Researcher: Which surface does the binder cover? The target is a SnoaL-like domain-containing protein from Cognatishimia, possibly just one domain of it, and the binder is a 93-residue minibinder.

Target: MTIEENLRAFMQDYHRAIADKNFAAVAEFLEFPFEITLKGGEVKLRDTADVVEAFSVIAKVHRARGVKKVRRRVHLVHATSLSEAIVSTDEEALDEKGQPIVTWRSSYLLLRQRGIWRIAEANAVNHDEVWEKVGATSLHAASASSLC

Starting design: SVTPEELEGAARAVFRGASPNDVFDKRELSRRLFRGAPFISDVDAMRALVRRAFQRGEITRAELRQVAIDVAVQYGVSREDAERIVDAAIAAN

Predicted complex (target, then binder):
Amino acid sequence: MTIEENLRAFMQDYHRAIADKNFAAVAEFLEFPFEITLKGGEVKLRDTADVVEAFSVIAKVHRARGVKKVRRRVHLVHATSLSEAIVSTDEEALDEKGQPIVTWRSSYLLLRQRGIWRIAEANAVNHDEVWEKVGATSLHAASASSLC
Amino acid sequence: SVTPEELEGAARAVFRGASPNDVFDKRELSRRLFRGAPFISDVDAMRALVRRAFQRGEITRAELRQVAIDVAVQYGVSREDAERIVDAAIAAN
Repeated sequence: MTIEENLRAFMQDYHRAIADKNFAAVAEFLEFPFEITLKGGEVKLRDTADVVEAFSVIAKVHRARGVKKVRRRVHLVHATSLSEAIVSTDEEALDEKGQPIVTWRSSYLLLRQRGIWRIAEANAVNHDEVWEKVGATSLHAASASSLC
Repeated sequence: SVTPEELEGAARAVFRGASPNDVFDKRELSRRLFRGAPFISDVDAMRALVRRAFQRGEITRAELRQVAIDVAVQYGVSREDAERIVDAAIAAN
């Protein structure tokens, strides 16, 4: 398998952990401190407890807007070196009838240390922009409230 | 293909916090390019940007500006629009 094929599989496993709401497992995919870029600024997650809290807030925001499922598909995988990669994903929120509500794209910086790939940074600015246009609360504001 | 709207979003993300005298090493370049990736739907355009930006090892802000403009033009943005949009994104910092 190529590096890029392996990273597609890695991202699929990561997305499955999110879909299962197993946020402790989600934390195992991450490098700490894990930085999330949002429209209003950056948030750093320091450990598993921060991850569980942050992803629970995101899930609550989605549920409040009628989201039943988020479908995710890897859009771009590009290894910039043997130990770094850029990944982007297309994401689609679906309601209880399976109808699309909104779509957005996220990106990730992946690093490899001692043979193990982890996600070091995520960009969720487009998520914030899309959800703000349909009247949702900014993830930055929601995350800052929860983490402070 | 790339639209002017896509370029605007990507350029704002890529050049955020960049100073005129900055020189980006490979790690910082990767950090900046991944921030722009969500805005560009054409994967070939994004691959072209990454490949050209990494050709020289370290790259200055001015060199990255020129690479971004050249790739945008290659993928369908007029040169006038690409220069205006990228320069506006840089100035907004």

Modeller: Mostly a face of beta strands. Binder helix 2 lies across the target's E84, I86, R105 to L109 and E121, while helix 3 covers its H75, L76, H78 and T80. Every structure and outcome here is computed, not measured.

Researcher: Take the binder mutations F34A, R47K and R61L together. F34, in helix 2, spreads over the target's I86, S107 to L109 and E121 to N123. R47, in helix 3, touches target L76 near the like-charged R8, and R61, in helix 4, has no steady contact. Is this variant a weaker or stronger partner?

Modeller: Far stronger, by prediction, and it becomes the current lead. A34 keeps only I86 and a backbone hydrogen bond to target S107. K47 touches L76 and H78, L61 stays clear, and binder R35 loses a backbone bond to target N123. Alanine may let the helix sit closer, but no mutation can take the credit alone.

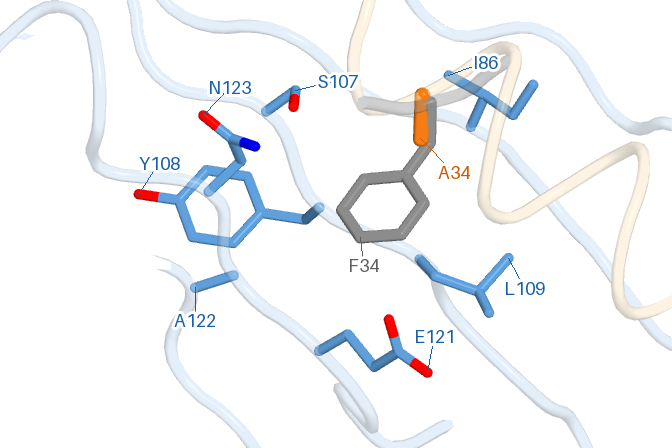
F34A near target I86, S107, L109 and E121, with the old side chain gray, the new one orange and target residues blue. These views use one predicted model apiece and draw its polar contacts as dashes; the description keeps to bonds found in a majority of the models.

Researcher: What happens to binding with R31F, V43T and M46N? R31, in helix 2, forms a salt bridge with target E121. In helix 3, V43 rests against target H75 and L76, and M46 against L76.

Modeller: Predicted binding gets far weaker, and the variant finds no reliable placement. Losing a charge pair while making the cover over L76 more polar could explain it, though the effects are entangled.

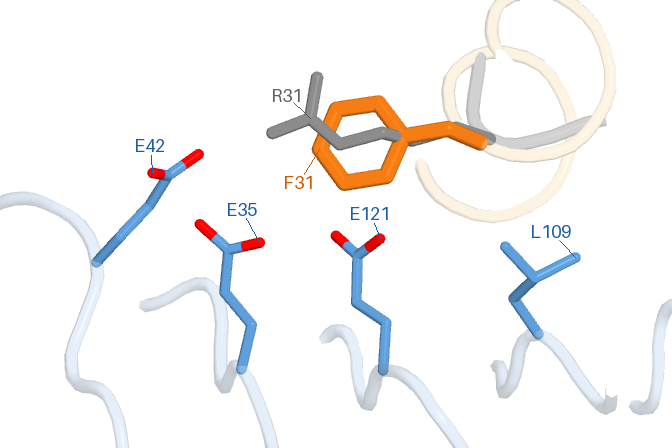
R31F near target E35, E42, L109 and E121.

Researcher: K47 lies against target L76 and H78. True or false: the K47Q variant would outperform the current lead.

Modeller: False, it is predicted to underperform. Glutamine keeps L76 but loses H78. Lysine's longer hydrocarbon stem probably spans the two better, and its charge may also matter.

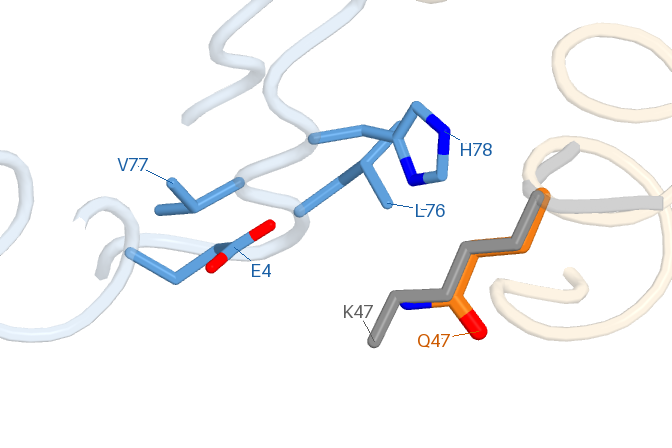
K47Q near target E4, L76 and H78.

Researcher: Now R27K, R31V and A34V, all in helix 2. R27 pairs with target E84 and touches L111, R31 pairs with E121, and A34 meets I86 and S107. Claim: this variant and the current lead bind about equally.

Modeller: False; the variant is predicted to bind far worse. K27 touches target L109 instead, V31 only grazes L109 and E121, and both salt bridges disappear. V34 adds contact with Y108 and L109, but branched valine suits a helix less than alanine does. Any of these changes could contribute.

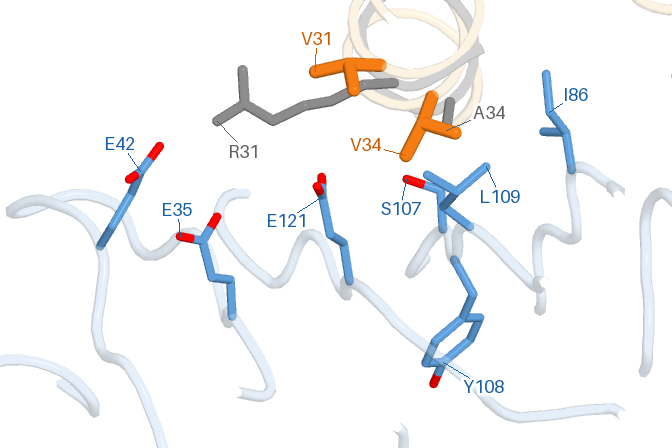
A34V and R31V near target I86, S107, L109 and E121.

Researcher: S30, in helix 2, hydrogen-bonds to target T80 and E84. Does S30K make a weaker or stronger partner?

Modeller: Far weaker, the predictions say. K30 forms a salt bridge with E84, and binder S41 gains a hydrogen bond to target R105, but binder R27 loses both E84 and L111. The lysine seems to displace an arginine that already serves that acid.

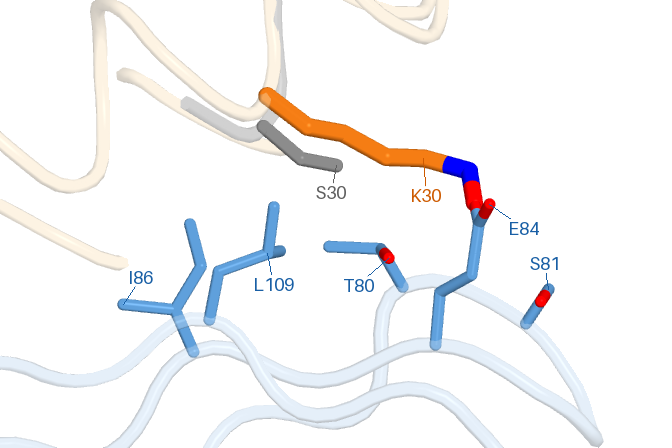
S30K near target T80, E84, I86 and L109.

Researcher: F54, in helix 3, leans on target T80. What happens if we go with F54L?

Modeller: Predicted binding improves, making this the current lead. L54 still meets T80, while binder R27 loses some packing against target E84. The contacts don't explain the gain; perhaps leucine fits a small threonine more easily than a rigid ring does.

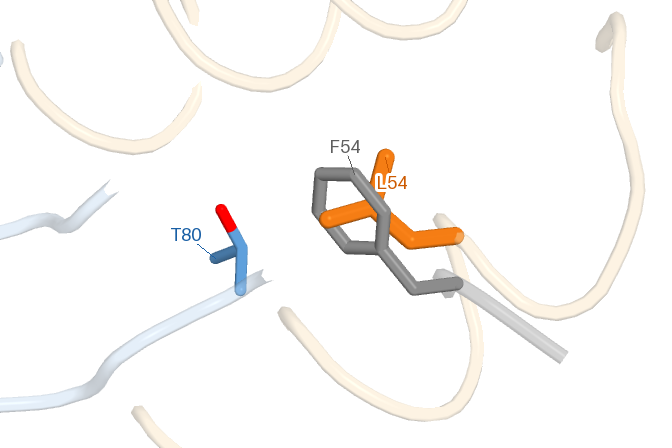
F54L beside target T80.

Researcher: Consider R16Q, A34L and S41Y. Loop residue R16 pairs with target E42, and A34 meets I86 and S107. S41, also in a loop, makes a backbone hydrogen bond to target H75. True or false: this variant would outperform the current lead.

Modeller: False, it is expected to fall far short. Q16 loses its partner, L34 trades I86 for Y108 and L109, and Y41 keeps its bond while touching R105. Binder R27 leaves target E84 and L111 for E121, and binder R31 and K47 pair with target E42 and E4. That rearrangement suggests a shifted binder, possibly pushed by the added bulk.

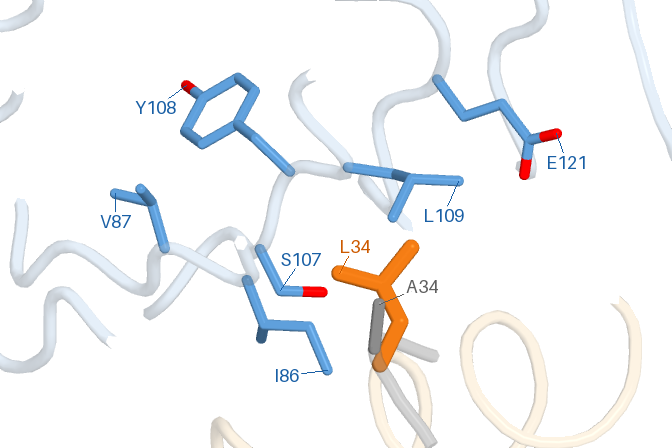
A34L near target I86, S107, Y108 and L109.

Researcher: R35, in helix 2, forms a salt bridge with target E121. Claim: the R35P variant and the current lead bind about equally.

Modeller: False; predicted binding is far worse, with no dependable docking position. Proline removes the charge and cannot donate a helical backbone hydrogen bond, so it may distort the helix right beside A34.

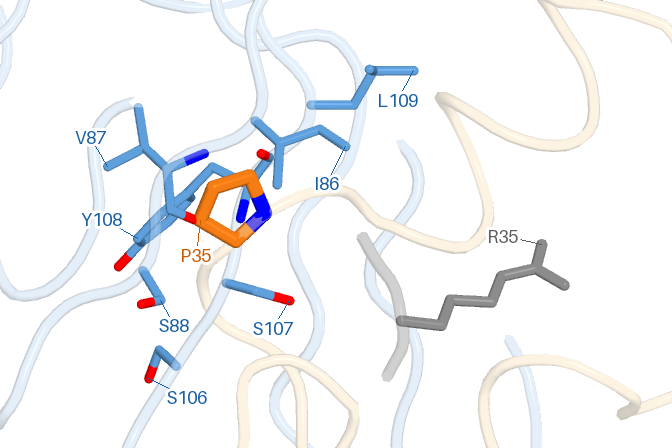
R35P, with the variant laid onto the earlier design's pose, near target I86, S107 and L109.

Researcher: What about A37W, S41L and V50T? A37, in helix 2, sits just within reach of target L76, I86, S88, R105 and S107. S41 bonds to target H75, and V50, in helix 3, contacts H78 and I86. Weaker or stronger?

Modeller: Far weaker, it appears from the modelling. W37 makes no steady contact, L41 loses the H75 bond, T50 keeps only H78, and binder P38 loses packing against target R105. Tryptophan may be too large for that space, though it isn't tested alone.

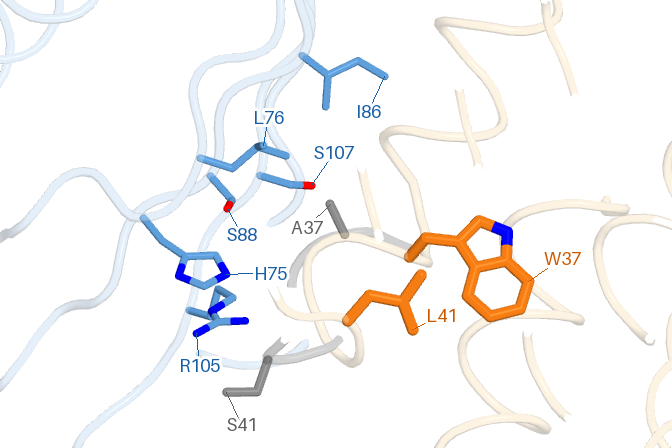
A37W and S41L near target H75, L76, I86 and R105.

Researcher: What happens with R27D, A34Q and L54Y? R27 holds target E84 and L111, A34 meets I86 and S107, and L54 touches T80.

Modeller: Computed binding gets much weaker, and no convincing complex emerges. Aspartate would put a negative charge near E84, while the other mutations add bulk and polarity. Each is a plausible cause.

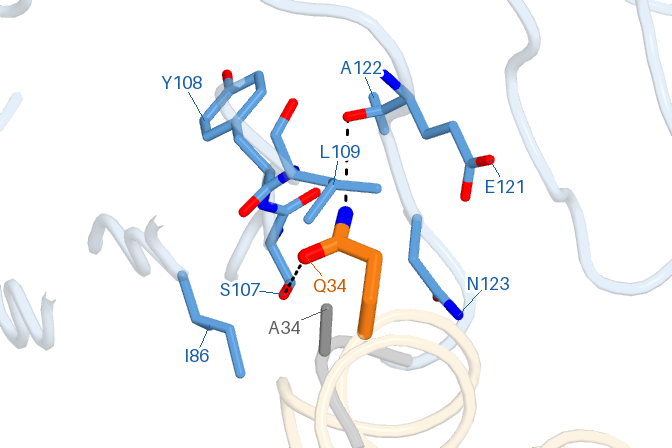
A34Q near target I86, S107, L109 and E121.

Researcher: P38, in helix 2, lies along target R105 to S107, with a backbone hydrogen bond to R105. True or false: P38A would outperform the current lead.

Modeller: True, it is predicted to, and it becomes the current lead. A38 retains only S106, but binder A34 gains target L109 and binder F39 gains target V125. Removing proline may relax the helix and let its neighbours settle onto those hydrophobic side chains.

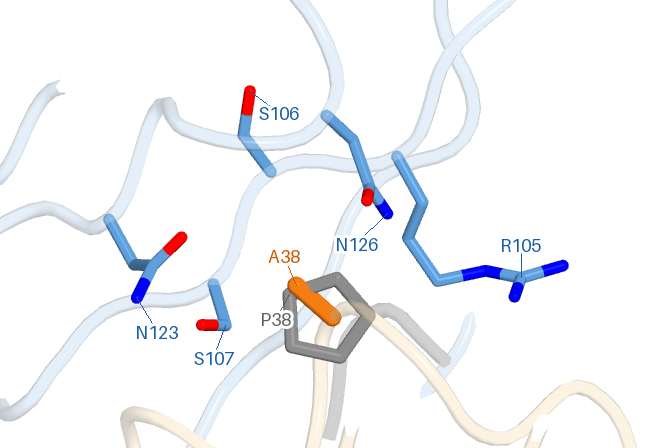
P38A near target R105, S106 and S107.

Researcher: V50 contacts target H78 and I86. Claim: the V50A variant and the current lead bind about equally.

Modeller: True, about equally in the predictions, so valine stays. A50 only brushes H78, and binder R31 loses a salt bridge with target E35. Neither that bridge nor valine's extra packing appears essential.

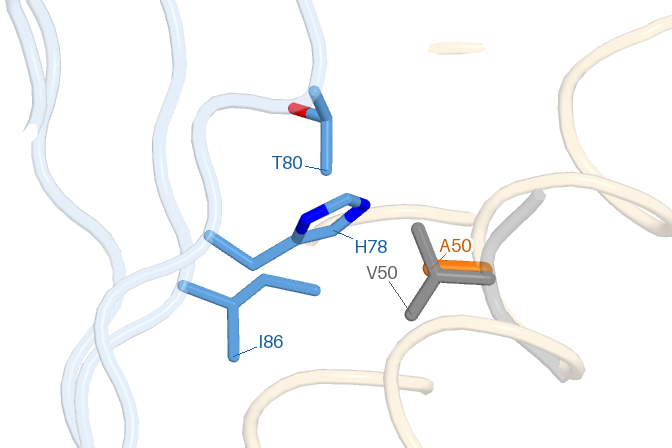
V50A near target H78, T80 and I86.

Researcher: L29, in helix 2, has no steady target contact. Is L29V a weaker or stronger partner?

Modeller: Apparently neither; predicted binding is similar, and leucine stays. V29 is also clear of the target, which probably explains the tolerance. Binder R35 gains a backbone bond to target N123, while binder R31 loses target E35.

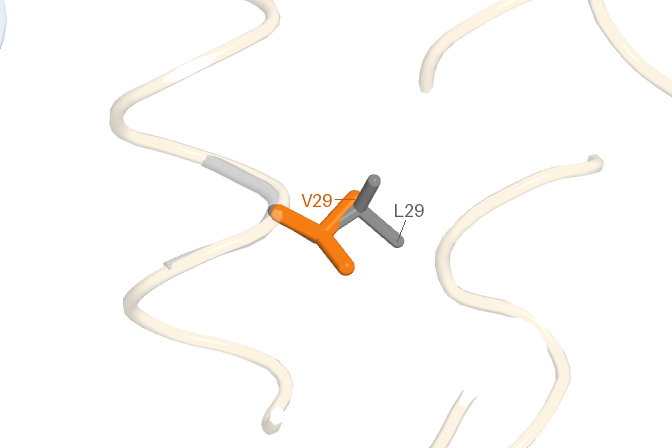
L29V, with no target residue close enough to be drawn.

Researcher: V43 rests against target H75 and L76. What happens with V43T alone?

Modeller: Nothing really; predicted binding is roughly unchanged, so valine stays. Threonine has a similar branched shape and keeps both contacts. That points to R31F or M46N in the earlier combined loss, although the lead has changed since.

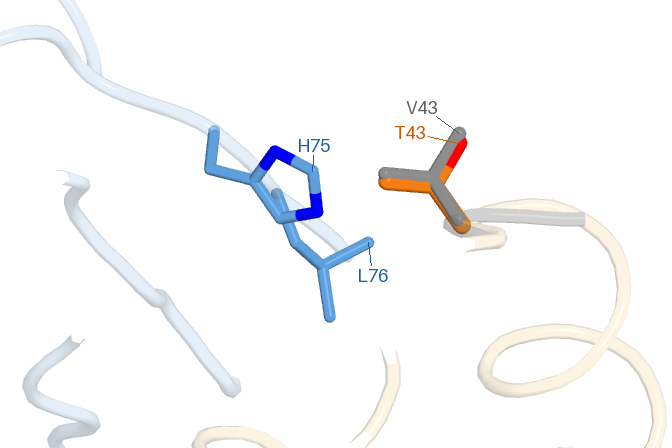
V43T beside target H75 and L76.

Researcher: Take N21G, S30L and V50A. Loop residue N21 has no steady contact, S30 hydrogen-bonds to target E84, and V50 touches H78 and I86. True or false: this variant would outperform the current lead.

Modeller: False, the two are predicted to tie, so none is kept. G21 stays clear, A50 skims H78 and T80, and L30 nestles against T80, E84 and L109. Binder R27 loses its bridge to E84, but binder K26 takes over, and binder R31 loses target L109. New contacts may offset the losses, and size alone seems not to explain the S30K result.

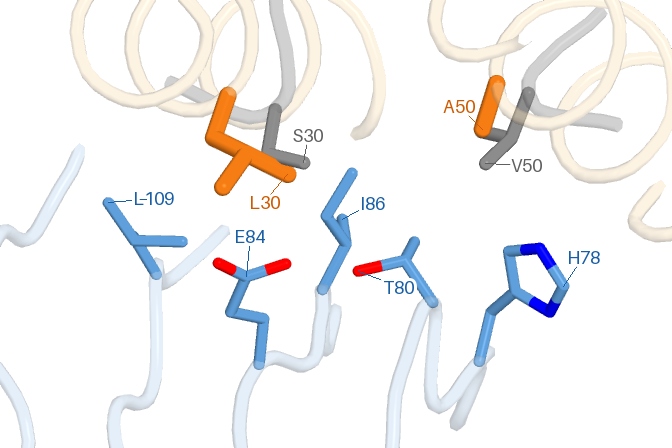
S30L and V50A near target H78, T80, E84, I86 and L109.

Researcher: Which design is best overall?

Modeller: The one carrying F34A, P38A, R47K, F54L and R61L. It is predicted to bind far better than the start, with a confidently modelled interface.

Final design: SVTPEELEGAARAVFRGASPNDVFDKRELSRRLARGAAFISDVDAMKALVRRALQRGEITLAELRQVAIDVAVQYGVSREDAERIVDAAIAAN

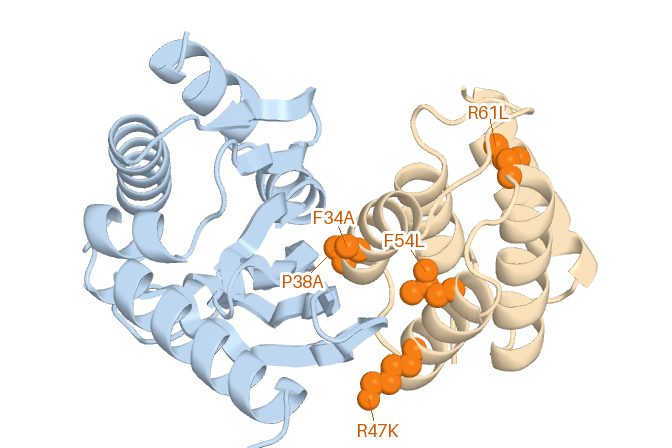
The whole final complex, with the target pale blue, the binder pale orange and side chains that differ from the start as orange spheres.

Researcher: So what does this target want from a binder?

Modeller: The predictions favor a helix with small side chains facing the strands and positive charges alongside. That means binder A34 over target I86, S107 and L109, and A38 over S106, with F39 reaching V125. Binder R27 pairs with target E84, and R31 and R35 with E121. Alanine's advantage is isolated at 38, but only inferred at 34, where every larger replacement comes with other mutations.

In helix 3, they favor lysine over glutamine at 47, spanning target L76 and H78, and leucine over phenylalanine at 54, against T80. Binder S41 bonds to target H75 and M46 covers L76, while 43 tolerates threonine and 50 alanine. They argue against proline at 35 or 38 and lysine at 30 and, less certainly, against bulk at 34 or 37 and removing the arginines at 27 and 31.